# Redesigning a minibinder against Thermotoga petrophila SAICAR synthase

Target, phosphoribosylaminoimidazole-succinocarboxamide (SAICAR) synthase: MNYEGKTKIVKVTDDYALLEFKDDITAGDGLKHDVLTGKGSICAETTAILMKYLSEKGIKTHLVEYIPPRTLKVIPLKMFPLEVVVRLKKAGSFVRRYGGVEGEDLPVPLVEFFIKDDERHDPMVCVDHLEILGIATREQAEKMKEAAVKATLALKEFFERANFELWDIKYEFGLDKDGNVVLGDEISPDTFRLRKKGEIFDKDVYRRDLGDPLKKYREVLELCRSLNSQ

Starting binder, 86 residues: MTLEELIEAAEELLVKVEEAEEEVDPGDESAERFRMLKEAVEYFIRKYRKLARSGDYGEEDVARAKAQLDVFISAYVRIYNRYFLQ

Computed backbone of the complex, before any changes:
């Protein structure tokens, strides 16, 4: 069964799925949309490097194999209809909701859950909502939170080796055939905020119309390649 | 439709979005949604005016512009109905 999203195509078989990265870049729930030749391959390889790193740190991911130039072979997951955001600094919707200064440190990692529902504009929910709505058990929600925090701290450490700051990151999780909570989707400048000396290395370049997002995405890939070889 | 016609349609939509934004209570979440739509339509107009001036585009670009305009129209109707017809 094939599924086509805004930025990826999914082809599912009994034993695996193929996640094909498109060259599309979007913001504002699709209100802003462009096609950047090469973006798909950059995001696919970046995801492969970072998920391999996370696996080495004990975080279960769906990655089986990177199939160049823009395809990942992945474990088939029953995806939770959730986005799980971990924040280390104030940015984006956090500042719009609660105020504060962009880039200011949070005292501890903040975990937010959002239901993926375009009609309801991805409402923020707590763990009790997940259980009451039948979306996830409390145990599954706690496992997602634990994995998300652990992944974020590992990625923070990874990028700090080159003096880059990870500000926040969005994860998506699903269940494997045995019922384990597994990190799915992607890890790339589409899903995280990454900064160095005030310079933006993520999709905020695109959201804010601040230049060439593909150039920044390529720089992040080159960074990941360099750090991975060390 | 031609790329120029799509740009004109987006300009007409922008007027409607701006008018709706002015009528919405600034504290309502719909104000933020109309503002986001306005900015997206403005970006679309700038992008496609530049592309039209360059002449360096093809049928695929026109199809993408049409699809994006349809997204804007759907968003406008959804936000409008939620606030004004609820």
């Amino acid at each position: 069964m094939n599924y086509e999203g805004k930025t990826k195509i999914v082809k599912v078989t009994d034993d695996y799925a193929l996640l094909e990265f498109k060259d599309d870049i979007t913001a504002g729930d699709g209100l802003k949309h462009d096609v950047l030749t090469g973006k798909g391959s950059i995001c696919a390889e970046t995801t492969a490097i970072l998920m391999k790193y996370l696996s080495e740190k004990g975080i279960k991911t769906h990655l089986v194999e990177y199939i160049p130039p823009r395809t990942l072979k992945v474990i088939p997951l029953k995806m939770f209809p959730l986005e799980v955001v971990v924040r280390l600094k104030k940015a984006g919707s956090f500042v719009r909701r609660y105020g504060g200064v962009e880039g200011e440190d949070l005292p501890v990692p903040l975990v937010e859950f959002f239901i993926k529902d375009d009609e309801r504009h991805d409402p923020m929910v707590c763990v009790d909502h997940l259980e009451i709505l039948g979306i996830a058990t409390r145990e599954q929600a706690e496992k997602m939170k634990e994995a998300a925090v652990k992944a974020t701290l590992a990625l923070k450490e990874f990028f700090e080796r080159a003096n880059f700051e990870l500000w926040d990151i969005k994860y998506e999780f699903g269940l494997d055939k045995d019922g384990n909570v597994v990190l799915g989707d992607e890890i790339s400048p589409d899903t995280f905020r990454l900064r160095k000396k005030g310079e933006i290395f993520d999709k905020d370049v695109y959201r804010r119309d601040l230049g060439d997002p593909l150039k920044k995405y390529r720089e992040v890939l080159e960074l990941c390649r360099s750090l991975n070889s060390q | 439709m031609t790329l120029e016609e799509l740009i004109e349609a987006a300009e007409e939509l922008l007027v409607k979005v701006e008018e709706a934004e002015e009528e919405v209570d600034p504290g309502d979440e719909s104000a933020e949604r109309f503002r986001m739509l306005k900015e997206a339509v403005e970006y679309f107009i700038r992008k496609y005016r530049k592309l039209a001036r360059s002449g360096d585009y093809g049928e695929e670009d026109v199809a993408r512009a049409k699809a994006q305009l349809d997204v804007f129209i759907s968003a406008y109707v959804r936000i409008y109905n939620r606030y004004f017809l609820q």

The site centred on a target strand running from Leu31 to Val35, with the adjoining loop and the nearby Arg96, Glu119, His121 and Asp209. The binder faced it with helices 2 and 3. Every structure and every effect on binding described here was computed, not measured.

## 1. Y43I+R78Y+R82S

The predicted binding outlook for Y43I+R78Y+R82S was strongly negative, and the starting design remained the running best. On binder helix 2, Tyr43 had rested against target Lys32 and Asp209 and hydrogen-bonded to Asp34. On helix 3, Arg78 had no lasting partner and Arg82 only grazed target Glu119.

The variant could not be placed reliably on the target. Losing the tyrosine seemed the likeliest cause, since isoleucine has neither ring nor hydroxyl, but the three replacements were not tested separately.

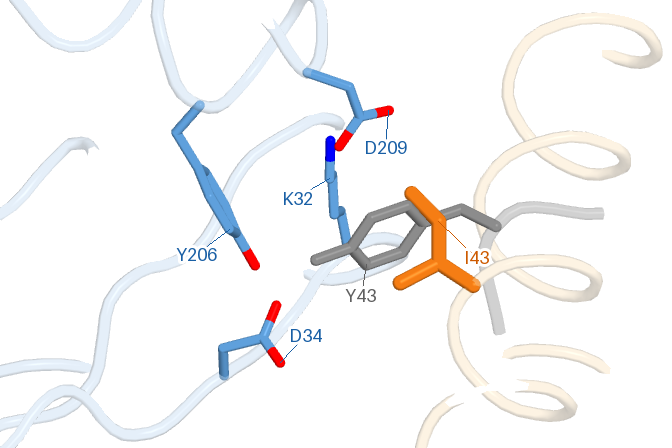
Y43I near target Lys32, Asp34, Tyr206 and Asp209, with the old side chain gray, the new one orange and target residues blue. These views use one predicted model apiece and draw its polar contacts as dashes; the text follows the consensus of the predictions, so the two can differ.

## 2. F72I

In this binder, F72I was predicted to boost binding, and it was carried forward. Phe72 on helix 3 had packed against target Leu31, whereas Ile72 only brushed it. However, binder Leu37 on helix 2 now reached Leu31. Removing the bulky ring may have let the target leucine settle better between the two helices.

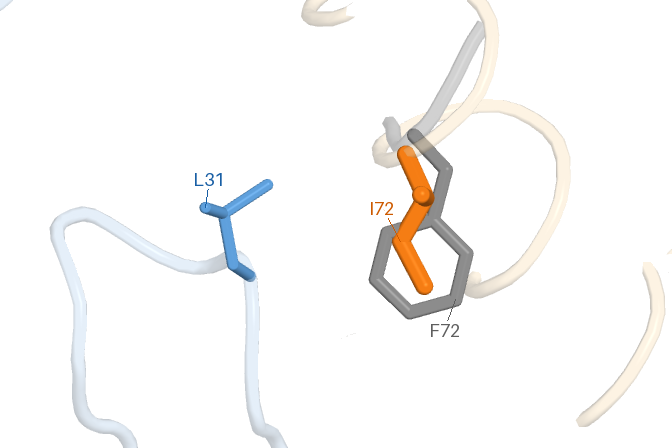
F72I beside target Leu31.

## 3. E29P

With E29P, the modelled binder appeared to hold the target about as tightly, and the replacement was not kept. Neither glutamate nor proline at this helix 2 position made a steady target contact.

Elsewhere, binder Arg33 gained a salt bridge to target Asp29 and a hydrogen bond to the His121 backbone, and binder Arg82 settled against target Glu119. Binder Lys47 lost its hydrogen bond to the backbone of target His33. These shifts brought no net benefit.

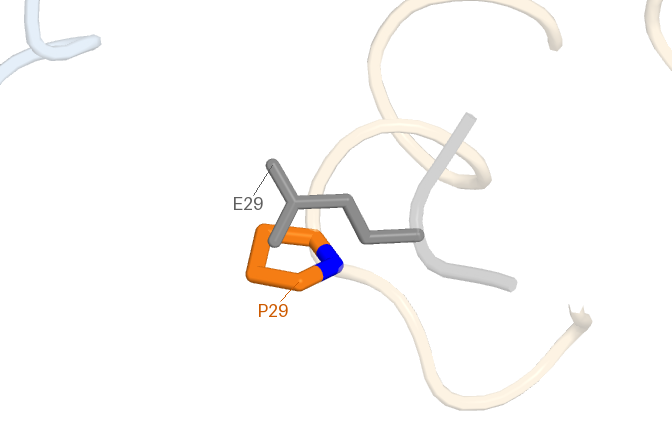
E29P, with no target residue close enough to be drawn.

## 4. L37V+K47Y+A75W

For L37V+K47Y+A75W, the predicted interface was far worse than that of the running best, so all three were dropped. Binder Leu37 had packed against target Leu31, which Ala75 on helix 3 touched lightly. Lys47 on helix 2 had formed a salt bridge with target Asp34 and a hydrogen bond to the His33 backbone.

No convincing bound arrangement emerged. Valine may have been too short, tryptophan too large, or the lost positive charge too costly; this trial could not distinguish among them.

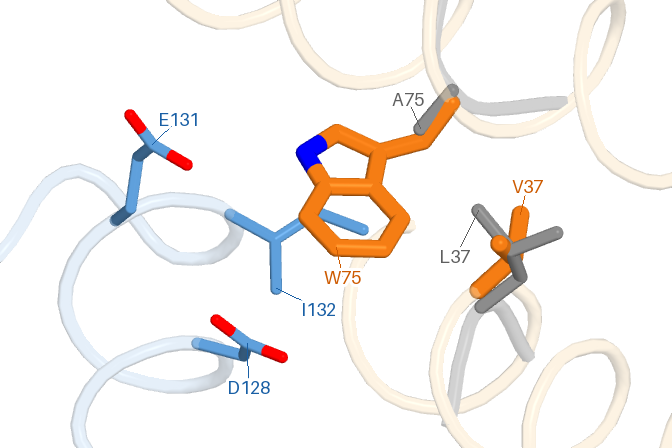
A75W and L37V, with the earlier binder superposed and target Asp128, Glu131 and Ile132 drawn.

## 5. R33Q

The modelling suggested that R33Q had little effect on recognition of the target, and Arg33 stayed. This helix 2 arginine had lain against target His121, which the shorter glutamine scarcely reached. Meanwhile, binder Glu32 gained packing with target Arg96, and binder Ile72 with target Leu31. Either the histidine contact was worth little or these gains offset its weakening.

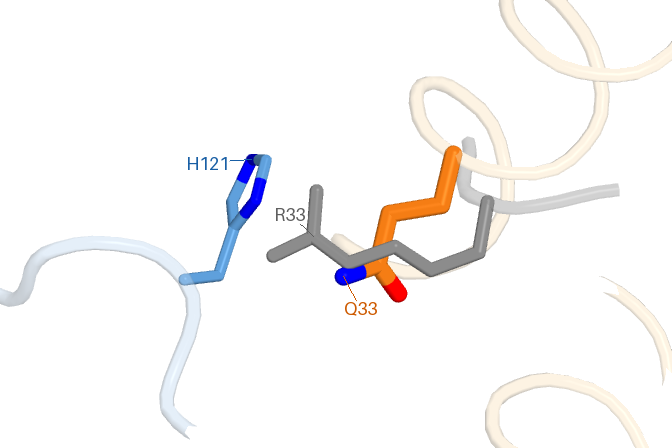
R33Q next to target His121.

## 6. K47R

With K47R, predicted affinity was compromised, and the lysine was retained. Binder Lys47 had engaged both the Asp34 carboxylate and the His33 backbone of the target, while the arginine variant had no dependable placement. Since the charge was preserved, geometry probably mattered: a broad, flat guanidinium group may not fit where lysine's compact amino group did.

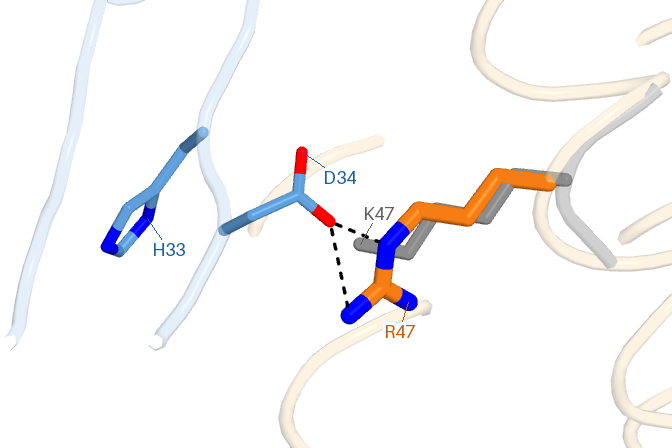
K47R near target His33 and Asp34.

## 7. K47H

For K47H, the computed binding outlook was sharply negative, leaving the running best unchanged. Again the complex was too uncertain to assign new contacts. Histidine is shorter than lysine and mostly uncharged at neutral pH, so it probably could not reproduce the salt bridge to target Asp34. Together with K47R, this suggested that binder position 47 needed lysine's reach and shape as well as its charge.

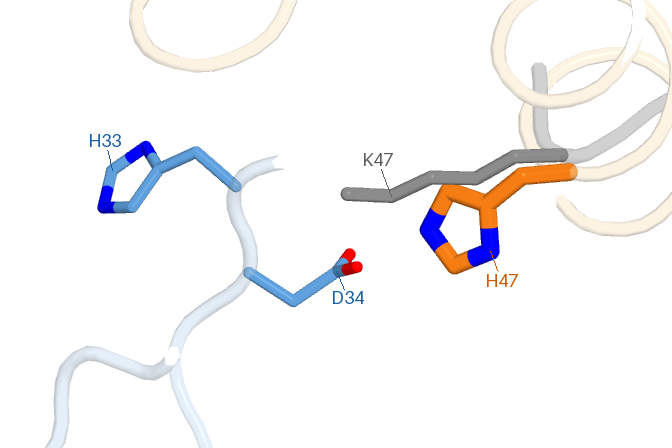
K47H near target His33 and Asp34.

## 8. R46N

In this binder, R46N did not appreciably alter predicted binding and was not adopted. Arg46 on helix 2 had formed a salt bridge with target Asp209, whereas asparagine found no stable partner. The bridge from binder Glu32 to target Arg96 also disappeared, while binder Ile72 and Ile79 gained packing against target Leu31 and His121, respectively.

Both ion pairs therefore looked replaceable. Surface salt bridges often add little, because water already solvates their charges well.

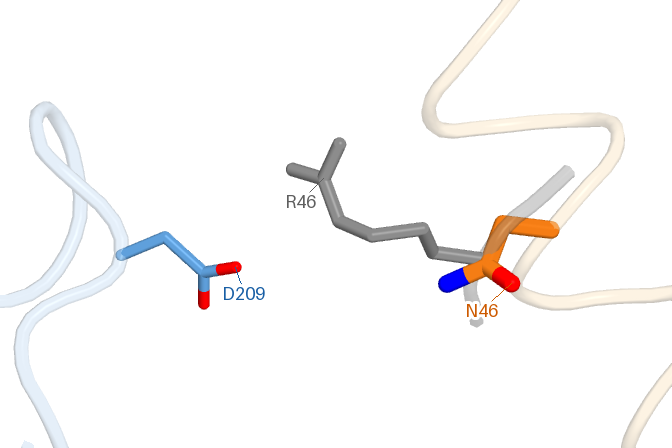
R46N beside target Asp209.

## 9. V71H

With V71H, the binder was predicted to bind about as tightly as before, so Val71 stayed. This helix 3 valine had only skimmed target Gly30. Histidine packed against target Gly30 and Leu31 and hydrogen-bonded to the Asp29 backbone. Binder Arg82 also gained polar contacts with target Glu119 and His121.

The added contacts did not explain the flat result, although the cost of stripping water from polar groups may have cancelled their benefit.

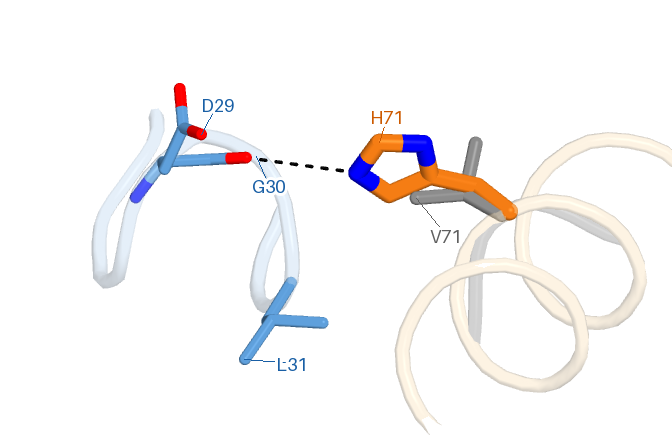
V71H alongside target Asp29, Gly30 and Leu31.

## 10. R64F

For R64F, the modelled interface was better than that of the running best, and the replacement joined F72I. Arg64 on helix 3 had made only glancing contact with target Val35. Phenylalanine packed against both His33 and Val35.

Those two residues project from the same face of the target strand. An aromatic ring probably covered that patch better than a flexible, charged side chain could.

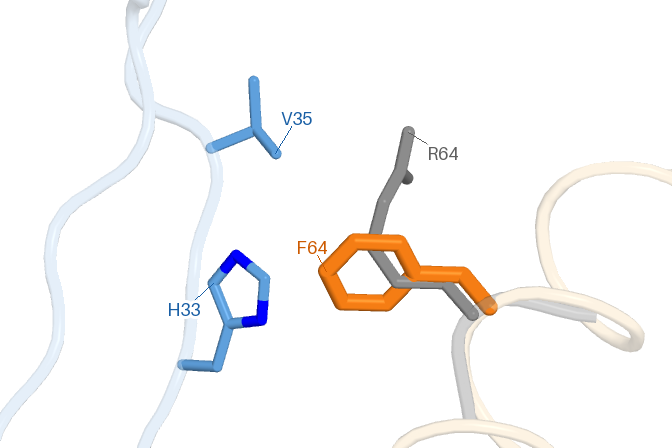
R64F with target His33 and Val35.

## 11. Y43R

The prediction suggested that Y43R severely hindered recognition of the target, and it was discarded. Binder Tyr43 had nestled against target Lys32, Asp34 and Asp209, with a hydrogen bond to Asp34. Arginine formed salt bridges with both aspartates, but also put a positive charge close to Lys32.

In addition, binder Met36 lost contact with target Gly28, and binder Leu37 and Ala40 came away from target Leu31. Repulsion and lost packing along helix 2 plausibly outweighed the new ion pairs. Neutral tyrosine seemed better suited to this patch of mixed charge.

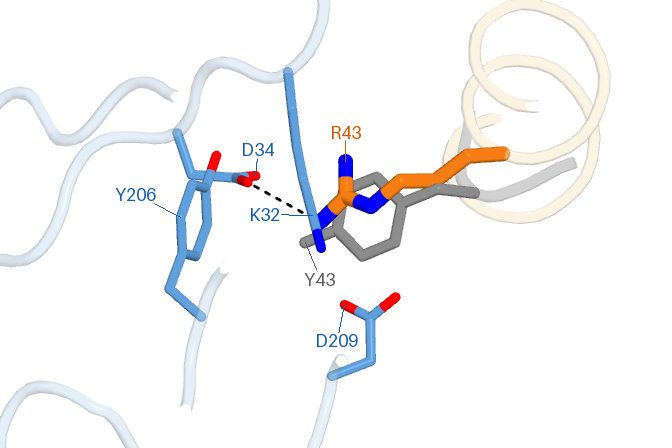
Y43R among target Lys32, Asp34, Tyr206 and Asp209.

## 12. G58D+Q68S+R82K

For G58D+Q68S+R82K, expected affinity was compromised, and none of the three was kept. Binder position 58, in a loop, made no steady target contact before or after. Gln68 on helix 3 had hydrogen-bonded to the backbone of target Gly30 and Leu31, whereas serine merely brushed His33. Binder Arg82 had bonded to the backbone of target Glu119, a contact that lysine did not maintain.

Serine was probably too short to reach glutamine's partners, though the decline could not be assigned to Q68S alone.

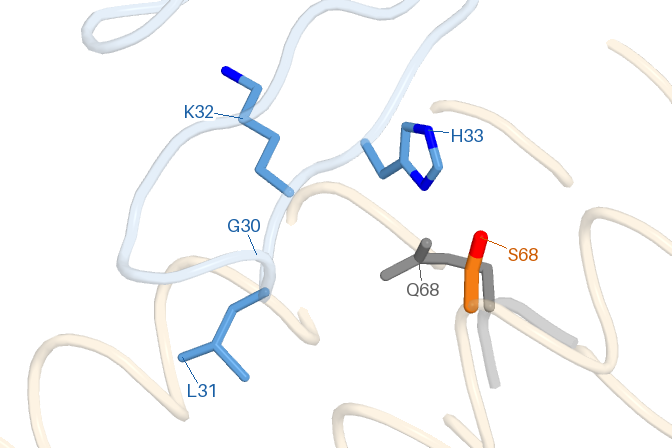
Q68S near target Gly30, Leu31, Lys32 and His33.

## 13. I72Q

In this binder, I72Q left computed binding essentially unchanged, and the running best stood. Where Ile72 had lightly touched target Leu31, glutamine hydrogen-bonded to that residue's backbone, and binder Gln68 gained packing with target His33. However, binder Met36 lost its contact with target Gly28, and binder Arg82 its bond to target Glu119. The gains and losses may have balanced.

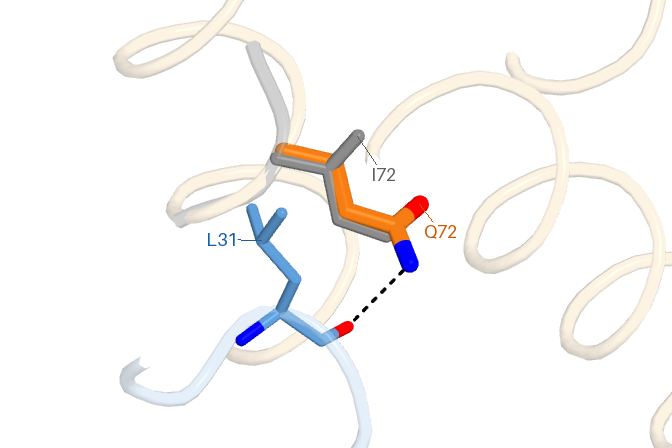
I72Q beside target Leu31.

## 14. M36F

With M36F, the modelled binder appeared to grip the target just about as tightly, and the replacement was set aside. Met36 on helix 2 had rested on target Gly28, while phenylalanine lay against target Arg96 instead. Target Asp34 also lost packing with binder Tyr43 and gained it with binder Phe64. Aromatic rings often pair well with arginine, but here one contact seemed to substitute for another of similar value.

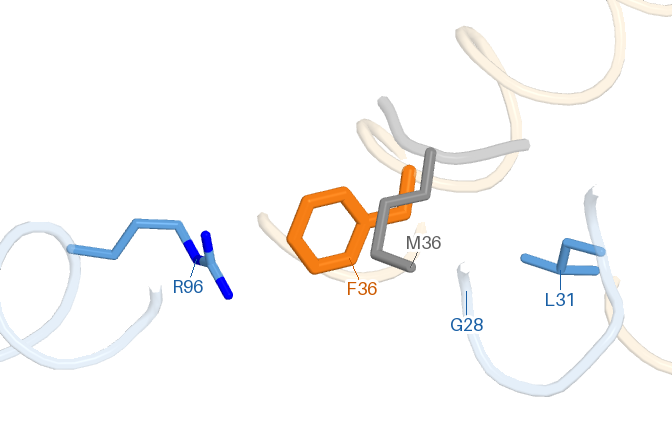
M36F with target Gly28, Leu31 and Arg96.

## 15. R35E+M36E+I72Q

For R35E+M36E+I72Q, the predicted interface was better than that of the running best, and all three were kept. Binder position 35 on helix 2 had no steady target contact as either arginine or glutamate. Glu36 packed against target Leu31 in place of methionine's contact with Gly28. Binder Gln72 again bonded to the Leu31 backbone, and binder Gln68 gained packing with target Lys32.

Because I72Q alone had been neutral, the gain apparently required at least one glutamate, perhaps acting together with Gln72. A more negative helix 2 might have suited target Arg96, but no new salt bridge appeared to support that idea.

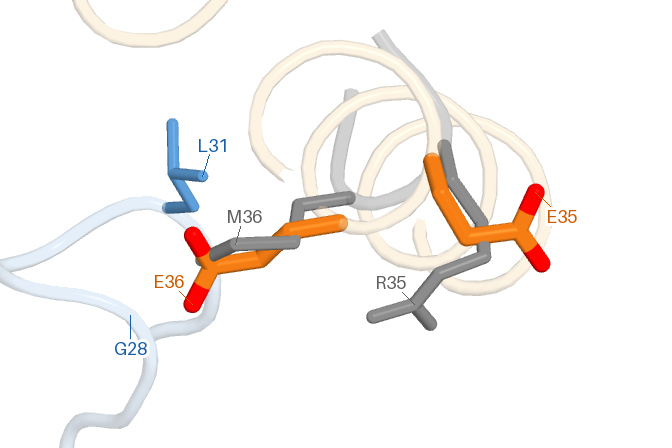
M36E and R35E, with target Gly28 and Leu31.

## The resulting design and what the target favors

The best design overall came from trial 15: MTLEELIEAAEELLVKVEEAEEEVDPGDESAERFEELKEAVEYFIRKYRKLARSGDYGEEDVAFAKAQLDVQISAYVRIYNRYFLQ

It differed from the start by R35E+M36E+R64F+F72Q and was predicted to bind far better, with a confidently modelled interface.

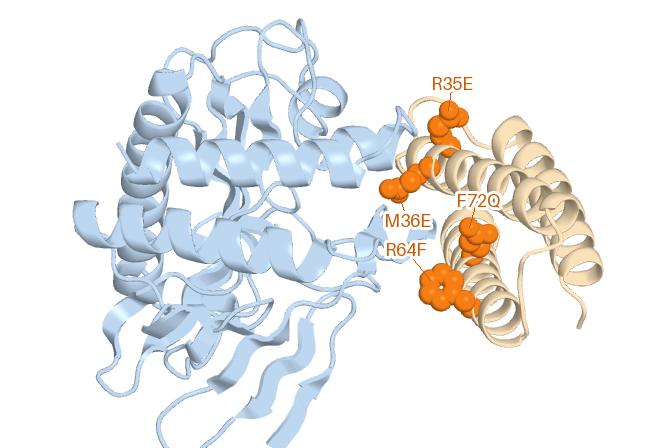
The whole final complex, with the target pale blue, the binder pale orange and side chains that differ from the start as orange spheres.

The predictions favored a binder that engaged both the side chains and the backbone of the target's Leu31 to Val35 strand. On helix 2, that meant a neutral, hydrogen-bonding aromatic at position 43 and a lysine at 47, both meeting target Asp34, with Glu36, Leu37 and Ala40 gathered around target Leu31. On helix 3, it meant a phenylalanine at 64 over target His33 and Val35, and a glutamine at 68 long enough to reach the target backbone. Position 72 did better without its ring, accepting either isoleucine or glutamine, and the best combination paired Gln72 with glutamates at 35 and 36.

The predictions disfavored a positive charge at binder position 43, even a conservative substitute for Lys47, and the combinations that included Y43I or Q68S. Binder positions 29, 33, 46 and 71 tolerated the replacements tried but gained nothing from them. Extra polar contacts were no guarantee of better predicted binding, least of all when they came with lost packing around target Leu31.